# Fitting a minibinder to pullulanase

This site poses a problem of mixed chemistry: greasy side chains lie among charged ones, across strands and loops. A binder must cover the former without stranding the latter away from water or a partner. The target is pullulanase from Savagea, possibly a single domain of it, and the binder has 88 residues. All structures and binding effects here are computed, not measured in a laboratory.

Target sequence: MEIQLKEIERIEDPTGILAGVREEVHFVVRFEDEEDELYRADGIGVRLLIHVDEQAILAHFIYETADGAILQYELDEDELQALYEHYAQNK

Starting binder: QRYVNIFLVLDIFANLKKKVDKRKDLSPEKKEAVKKIIDSKIDMVKRILESYEASKNPGAPPEYAGSISLEAFLAMFDVILDAINSSQ

A model of the two together, with the target as the first chain:
Amino acid sequence: MEIQLKEIERIEDPTGILAGVREEVHFVVRFEDEEDELYRADGIGVRLLIHVDEQAILAHFIYETADGAILQYELDEDELQALYEHYAQNK
Amino acid sequence: QRYVNIFLVLDIFANLKKKVDKRKDLSPEKKEAVKKIIDSKIDMVKRILESYEASKNPGAPPEYAGSISLEAFLAMFDVILDAINSSQ
Repeated sequence: MEIQLKEIERIEDPTGILAGVREEVHFVVRFEDEEDELYRADGIGVRLLIHVDEQAILAHFIYETADGAILQYELDEDELQALYEHYAQNK
Repeated sequence: QRYVNIFLVLDIFANLKKKVDKRKDLSPEKKEAVKKIIDSKIDMVKRILESYEASKNPGAPPEYAGSISLEAFLAMFDVILDAINSSQ
């Protein structure tokens, strides 16, 4: 799995309900196996919602980079951990 | 910003449910009624994630995938606040 960090964005809660800081992290991810259902020649988009203070991924989704269509797949725990570590090294 | 991340919306609603549960000035029946309203909004937002075509934001860049308009979110939030603050 090849990981490209695209952006880290601080998220503002317009309601004031949430405690702690959230960030949204955008990746492009390329799977090497062309038989993988998530394989795309240009990769796929992954967006994480991070709770900065708890150092946790709250949610993620996967999307087509061309048009933003959300894919009905989930990354596994090892894939999510790799993305978190990449984010943590570059924040 | 005109858009808000769906997972942020869900996080806000989940936290709002927790705050409602902690309100000692609300009856158990009122807490349950408000939580049902919050769950209804949660279900509406989750349906966006379940539909491939519904998840697209026309005219928005692809990096805003999985977002709703701020106006739509605030309208949902206002319904919940009105329910919390209603005397009956």

Every edit is to the binder, and each design is compared with its parent sequence, the best so far.

## Helix contacts and the long loop

L8Y, E50Q and E63P replace a leucine resting on target Ile11 and Leu18, a glutamate grazing target Gln72, and a glutamate whose backbone hydrogen-bonds to target Arg47. Would you keep this design or drop it?

Prediction: Drop it; modelled binding suffers badly. No reliable pose emerges, though proline may distort the binder's loop.

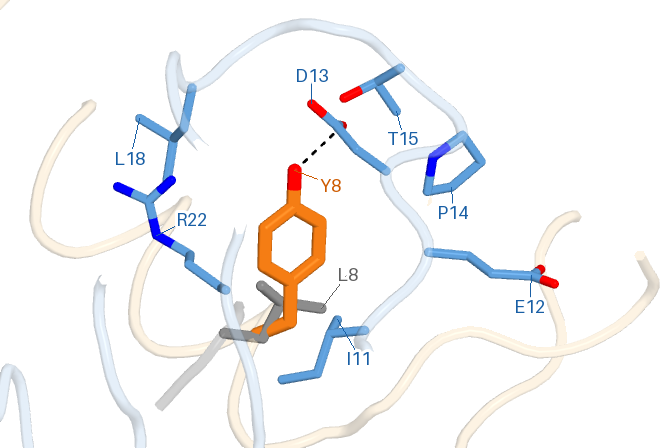
L8Y near target Ile11 and Leu18, with the old side chain gray, the new one orange and target residues blue. In every panel, a dashed line is a polar contact in that particular model; a bond that most other predictions lack is treated as absent in the text.

Binder Ile12 lies against target Asp13, Thr15, Ile17 and Leu18, while binder Tyr64 brushes target Arg47. Is I12L with Y64F an upgrade?

Prediction: No, a steep computed downgrade. The pose is uncertain; perhaps leucine's different branching fits this target loop poorly.

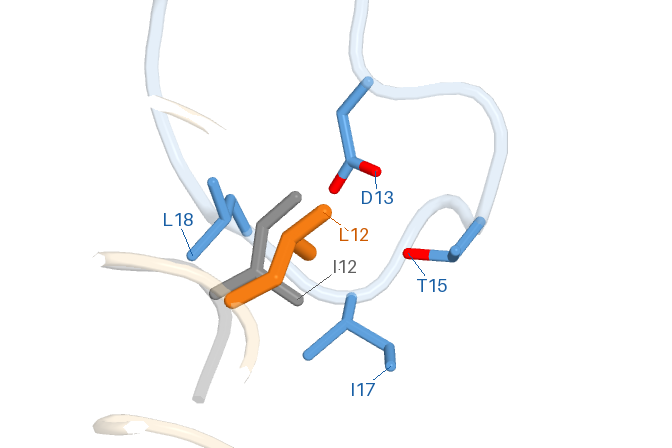
I12L beside target Asp13, Thr15, Ile17 and Leu18.

E50K and Y52Q alter a light contact with target Gln72 and a ring covering target Ala69 and Ile70. Is this an improvement or a regression?

Prediction: Neither; it performs on par. Binder Lys50 has no lasting contact and Gln52 only faint ones, but binder Glu53 now meets target Gln72, possibly compensating. The parent sequence stays.

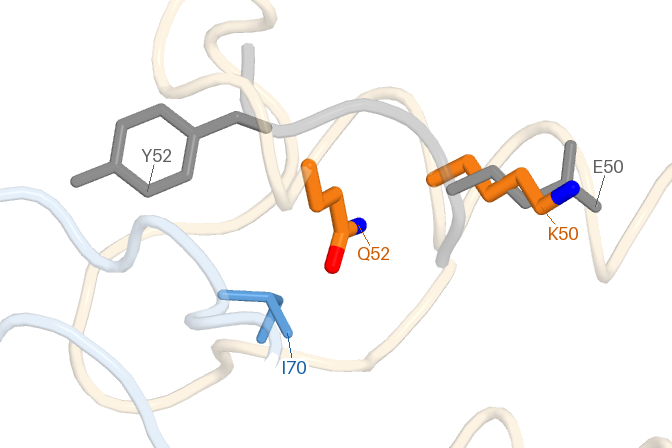
Y52Q and E50K near target Ile70, with the old binder overlaid on the new pose.

Binder Glu63 bonds to target Arg47, and binder Phe73 covers target Pro14 and Thr15. How does predicted affinity change with E63L and F73G?

Prediction: It falls sharply, leaving no dependable pose. Glycine removes the ring and may also loosen the third helix.

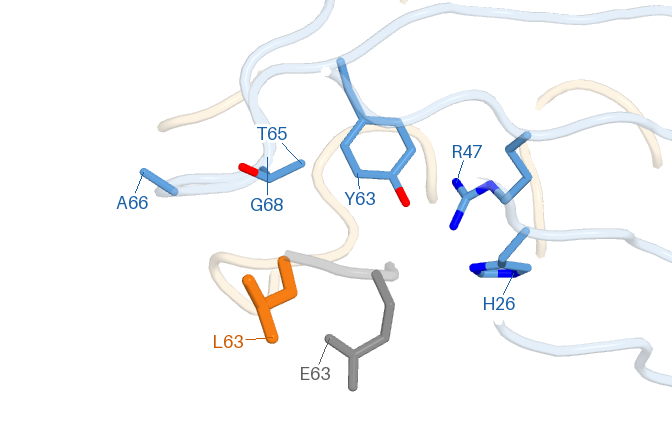
E63L overlaid on the earlier pose, near target Arg47 and Tyr63.

Binder Leu16 and Tyr64 skim target Ile17 and Arg47 respectively, and binder Leu49 bonds through its backbone to target Gln72. What do L16I, L49I and Y64W do to binding?

Prediction: They weaken modelled binding. Without a trustworthy pose, contacts cannot explain why.

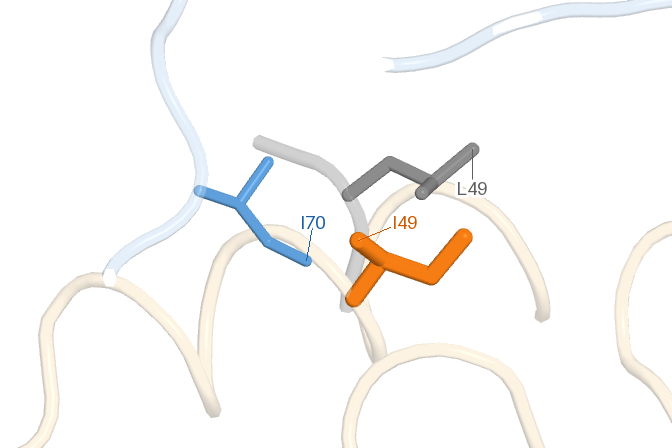
L49I beside target Ile70.

I12L, L49K, Y64N and F73Y change residues touching the target's Asp13–Leu18 loop, Gln72, Arg47 and Pro14–Thr15, respectively. Would you keep this design?

Prediction: Drop it; expected binding suffers greatly, and placement is unclear. Suspicion falls on I12L again, though it is never tested alone.

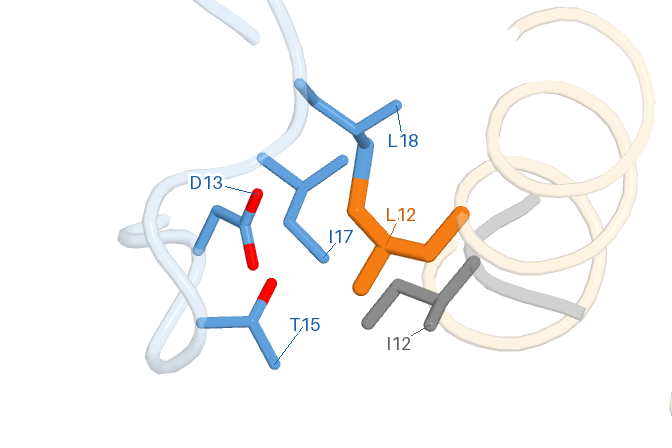
I12L among target Asp13, Thr15, Ile17 and Leu18.

## The binder's strand and first two helices

Binder Asn5 hydrogen-bonds to target Glu24, binder Lys19 leans on target Ile17, and binder Gly66 grazes target Phe61 and Ile70. Are N5L, K19R and G66A an upgrade?

Prediction: No, a large computed downgrade with no settled pose. Leucine's side chain cannot hydrogen-bond, which may contribute.

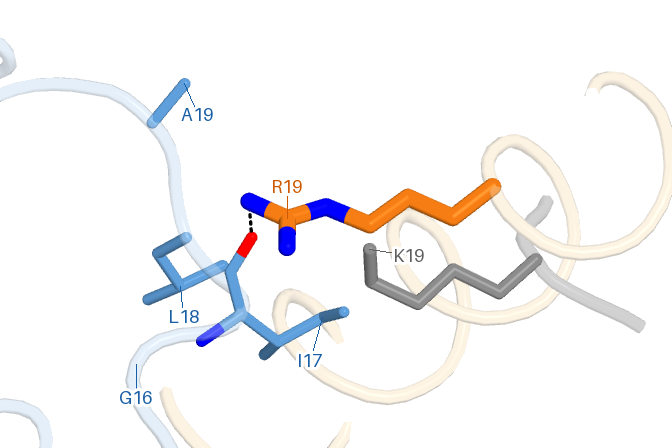
K19R near target Ile17 and Leu18.

N5H and E50N edit the partner of target Glu24 and a marginal neighbor of target Gln72. Is this an improvement or a regression in binding?

Prediction: A modelled regression. The pose is unresolved, but histidine may not reproduce asparagine's hydrogen-bond geometry.

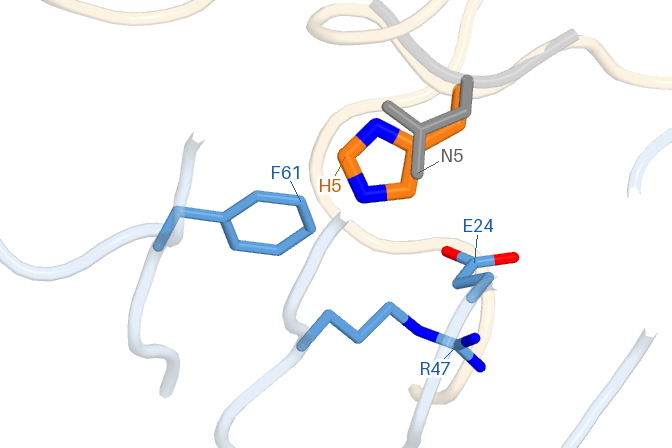
N5H near target Glu24, Arg47 and Phe61.

Binder Asn5 meets target Glu24, while binder Leu8 and Asn15 share target Leu18, the leucine also reaching target Ile11. How does predicted affinity respond to N5Y, L8V and N15W?

Prediction: It plunges, and no pose is convincing. Two bulky rings and a shortened side chain may spoil the fit.

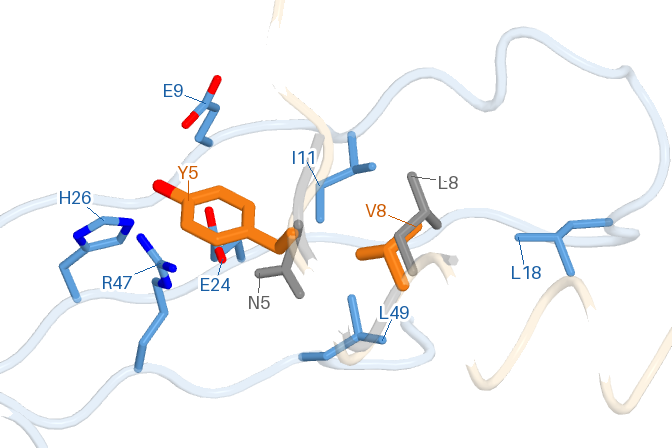
L8V and N5Y overlaid on the earlier pose, near target Ile11, Leu18 and Glu24.

Binder Asn15 sits against target Leu18, while binder Glu53 has no consistent partner. What do N15A and E53K do to binding?

Prediction: They greatly strengthen computed binding, and both enter the parent sequence. Binder Lys53 lies against target Ile70 and Gln72; binder Ala15 just brushes target Ile17 and Leu18. Lysine's long hydrocarbon stem may add packing while alanine steadies the helix, but their effects are not separated.

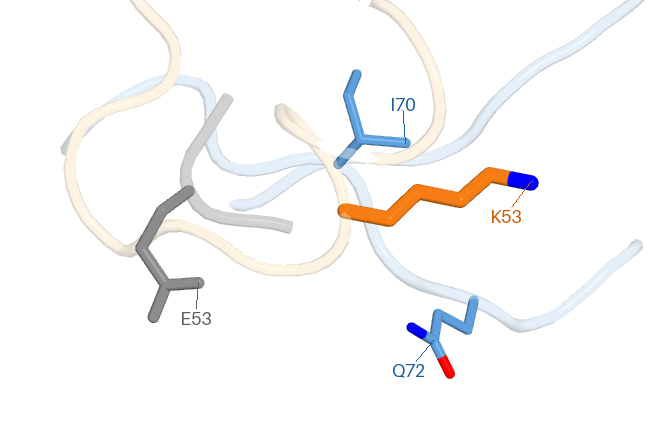
E53K near target Ile70 and Gln72, with the old binder overlaid on the new pose.

## The target's sheet and flanking loops

Binder Phe7 now rests on target Ala59 and Phe61, and binder Pro58 on target Gly68 and Ala69. Binder Glu63 and Phe73 still meet target Arg47 and Pro14–Thr15, respectively. Would you keep F7L, P58V, E63L and F73V?

Prediction: Drop them; modelled binding suffers heavily. Binder Leu7 still reaches the sheet, but Val73 disengages and the binder's long loop loses much of its grip, a plausible cause.

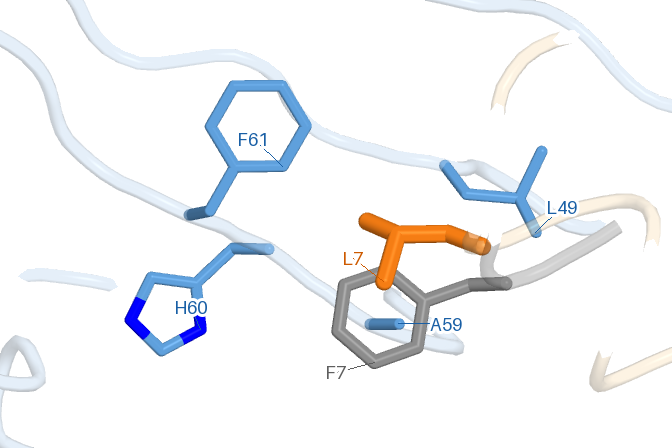
F7L against target Leu49, Ala59, His60 and Phe61.

Binder Leu16 contacts target Ile17, binder Tyr64 grazes target Arg47, and binder Ala33 and Ser87 lack steady partners. Are L16Y, A33I, Y64K and S87N an upgrade?

Prediction: Yes, a computed upgrade, and all four carry forward. Binder Lys64 forms salt bridges with target Glu9 and Glu24, and binder Tyr16 and Ile12 touch target Ile17. The other two edits add no contacts. Charge pairing is a likely, though unisolated, explanation.

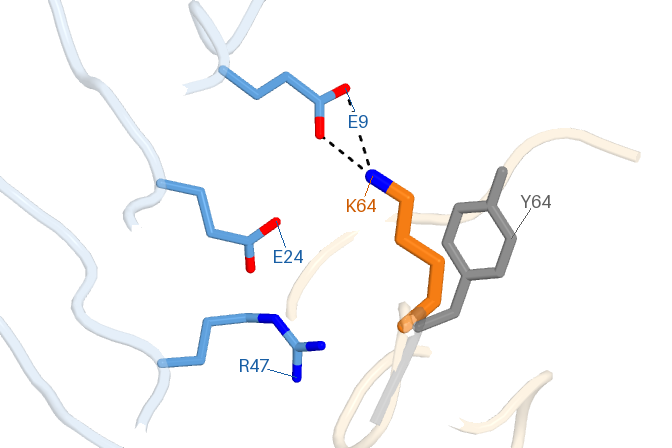
Y64K near target Glu9, Glu24 and Arg47.

Binder Val4 has no regular partner, binder Leu8 touches target Ile11 and Leu18, and binder Ile12 touches target Asp13, Ile17 and Leu18. Are V4Y, L8F and I12V an improvement or a regression?

Prediction: A large modelled improvement, giving a new parent sequence. Binder Tyr4 covers target Ile11 and Pro14 and hydrogen-bonds to the backbone of target Glu12. Binder Phe8 keeps leucine's contacts and adds target Asp13, Arg22 and Leu49, while binder Val12 meets target Thr15, Ile17 and Leu18. The rings probably fill unused space, with valine perhaps making room.

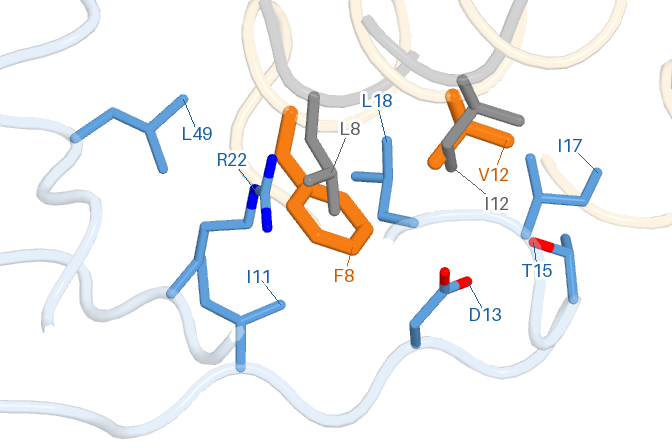
L8F and I12V among target Ile11, Ile17, Leu18, Arg22 and Leu49.

Binder Phe7 covers target Ala59 and Phe61, binder Gly66 skims target Phe61 and Ile70, and binder Leu74 touches target Pro14. How do F7V, G66L and L74Y change predicted affinity?

Prediction: It falls steeply. All three still make contact, and binder Leu66 adds a backbone bond to target Arg47. However, binder Tyr52 loses its backbone bond to target Ile70, and binder Lys53 and Ala65 lose packing, suggesting that the new fit displaces its neighbors.

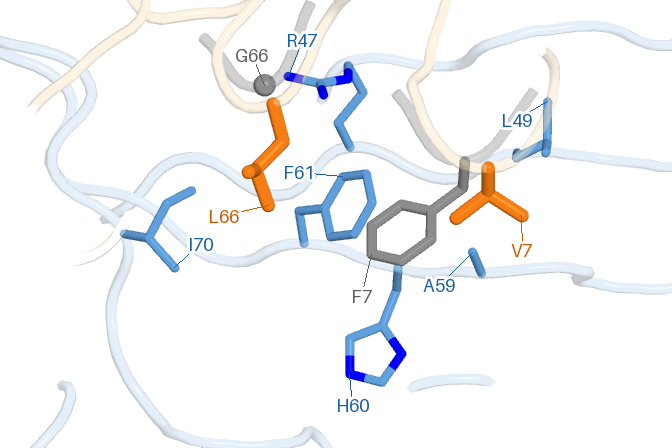
F7V and G66L near target Arg47, Phe61 and Ile70.

F7G, D11E, A14E and K53I replace, in order, the ring on target Ala59 and Phe61, an aspartate on target Leu18, an unengaged alanine, and the lysine on target Ile70 and Gln72. What do they do to binding?

Prediction: They weaken expected binding. Binder Ile53 keeps lysine's contacts and binder Glu11 gains a salt bridge to target Arg22, but binder Gly7 hardly reaches the sheet. Losing the ring probably outweighs the gain.

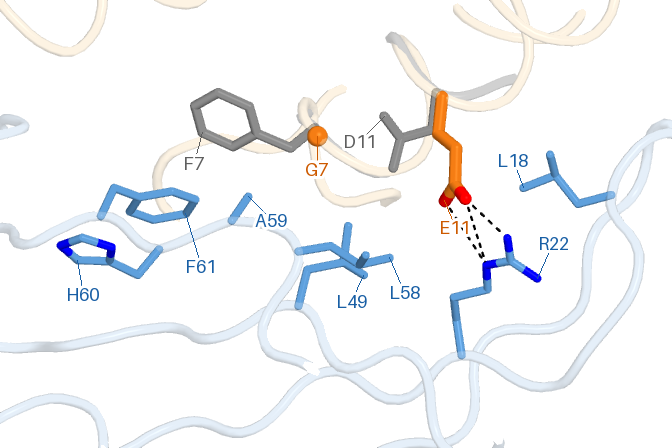
D11E and F7G near target Leu18, Arg22, Ala59 and Phe61.

Binder Gln1 and Tyr4 both touch target Ile11 and bond to the backbone of target Glu12. Binder Asp11 and Glu63 meet target Leu18 and Arg47, respectively. Would you keep Q1F, Y4A, D11E and E63D?

Prediction: Drop them; computed binding suffers severely. Binder Asp63 retains its backbone bond and binder Glu11 pairs with target Arg22, but both bonds to target Glu12 vanish along with the tyrosine's packing, likely releasing the binder's N-terminus.

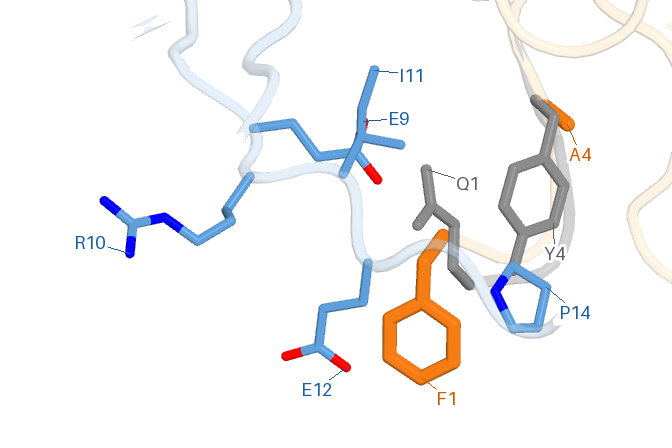
Q1F and Y4A near target Glu9, Ile11, Glu12 and Pro14.

K53I, P62K, K64R and A65P alter, in order, packing against target Ile70 and Gln72, a contact with target Asp67, a salt bridge to target Glu9, and packing against target Tyr63 and Gly68. Is this design an upgrade?

Prediction: No, more of a sidegrade, so the parent sequence stays. Binder Ile53 and Pro65 preserve the packing, while Lys62 disengages and Glu63 loses its backbone bond. Binder Arg64 pairs with target Glu9 and Glu24 but approaches the target's like-charged Arg47. Gains and losses may cancel.

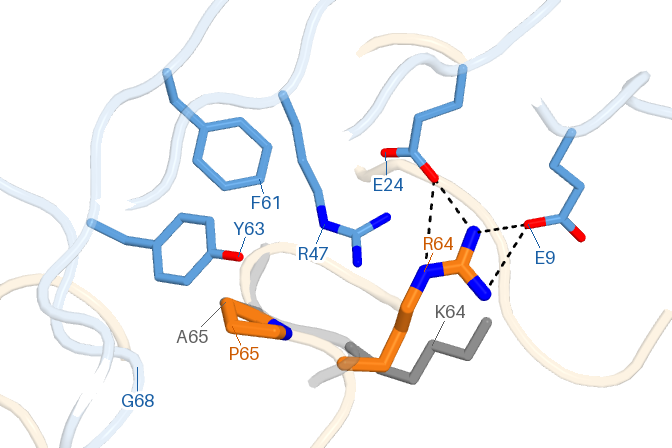
A65P and K64R near target Glu9, Glu24, Arg47 and Tyr63.

## The whole interface

The best design carries V4Y, L8F, I12V, N15A, L16Y, A33I, E53K, Y64K and S87N. It has a confidently modelled interface and is predicted to bind far better than the start.

Final binder: QRYYNIFFVLDVFAAYKKKVDKRKDLSPEKKEIVKKIIDSKIDMVKRILESYKASKNPGAPPEKAGSISLEAFLAMFDVILDAINSNQ

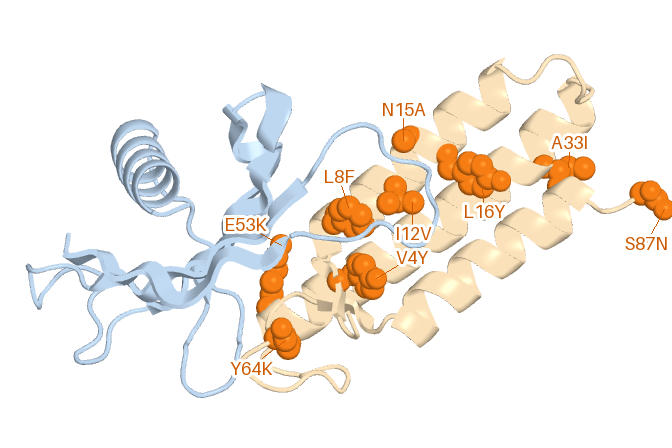
The final complex, with the target pale blue, the binder pale orange and side chains that differ from the start as orange spheres.

What does this target want? Edits always come in groups, so individual preferences are inferences. The predictions favor aromatic rings at binder positions 4, 7 and 8, covering target Ile11, Pro14, Leu18 and Phe61, with compact valine at 12. Binder Phe73 and Phe77 cover the target's Pro14–Ile17 stretch. Near target Glu9 and Glu24, the predictions favor binder Asn5 and a positive charge at 64. Along target Ile70 and Gln72, they favor backbone pairing by binder Tyr52 and hydrocarbon packing from lysine or isoleucine at 53.

On the binder, the predictions argue against shrinking the rings at 4, 7 or 73, replacing Asn5, enlarging Gly66, or placing leucine at 12 or tyrosine at 8. An added salt bridge is not expected to rescue a design that gives up aromatic packing.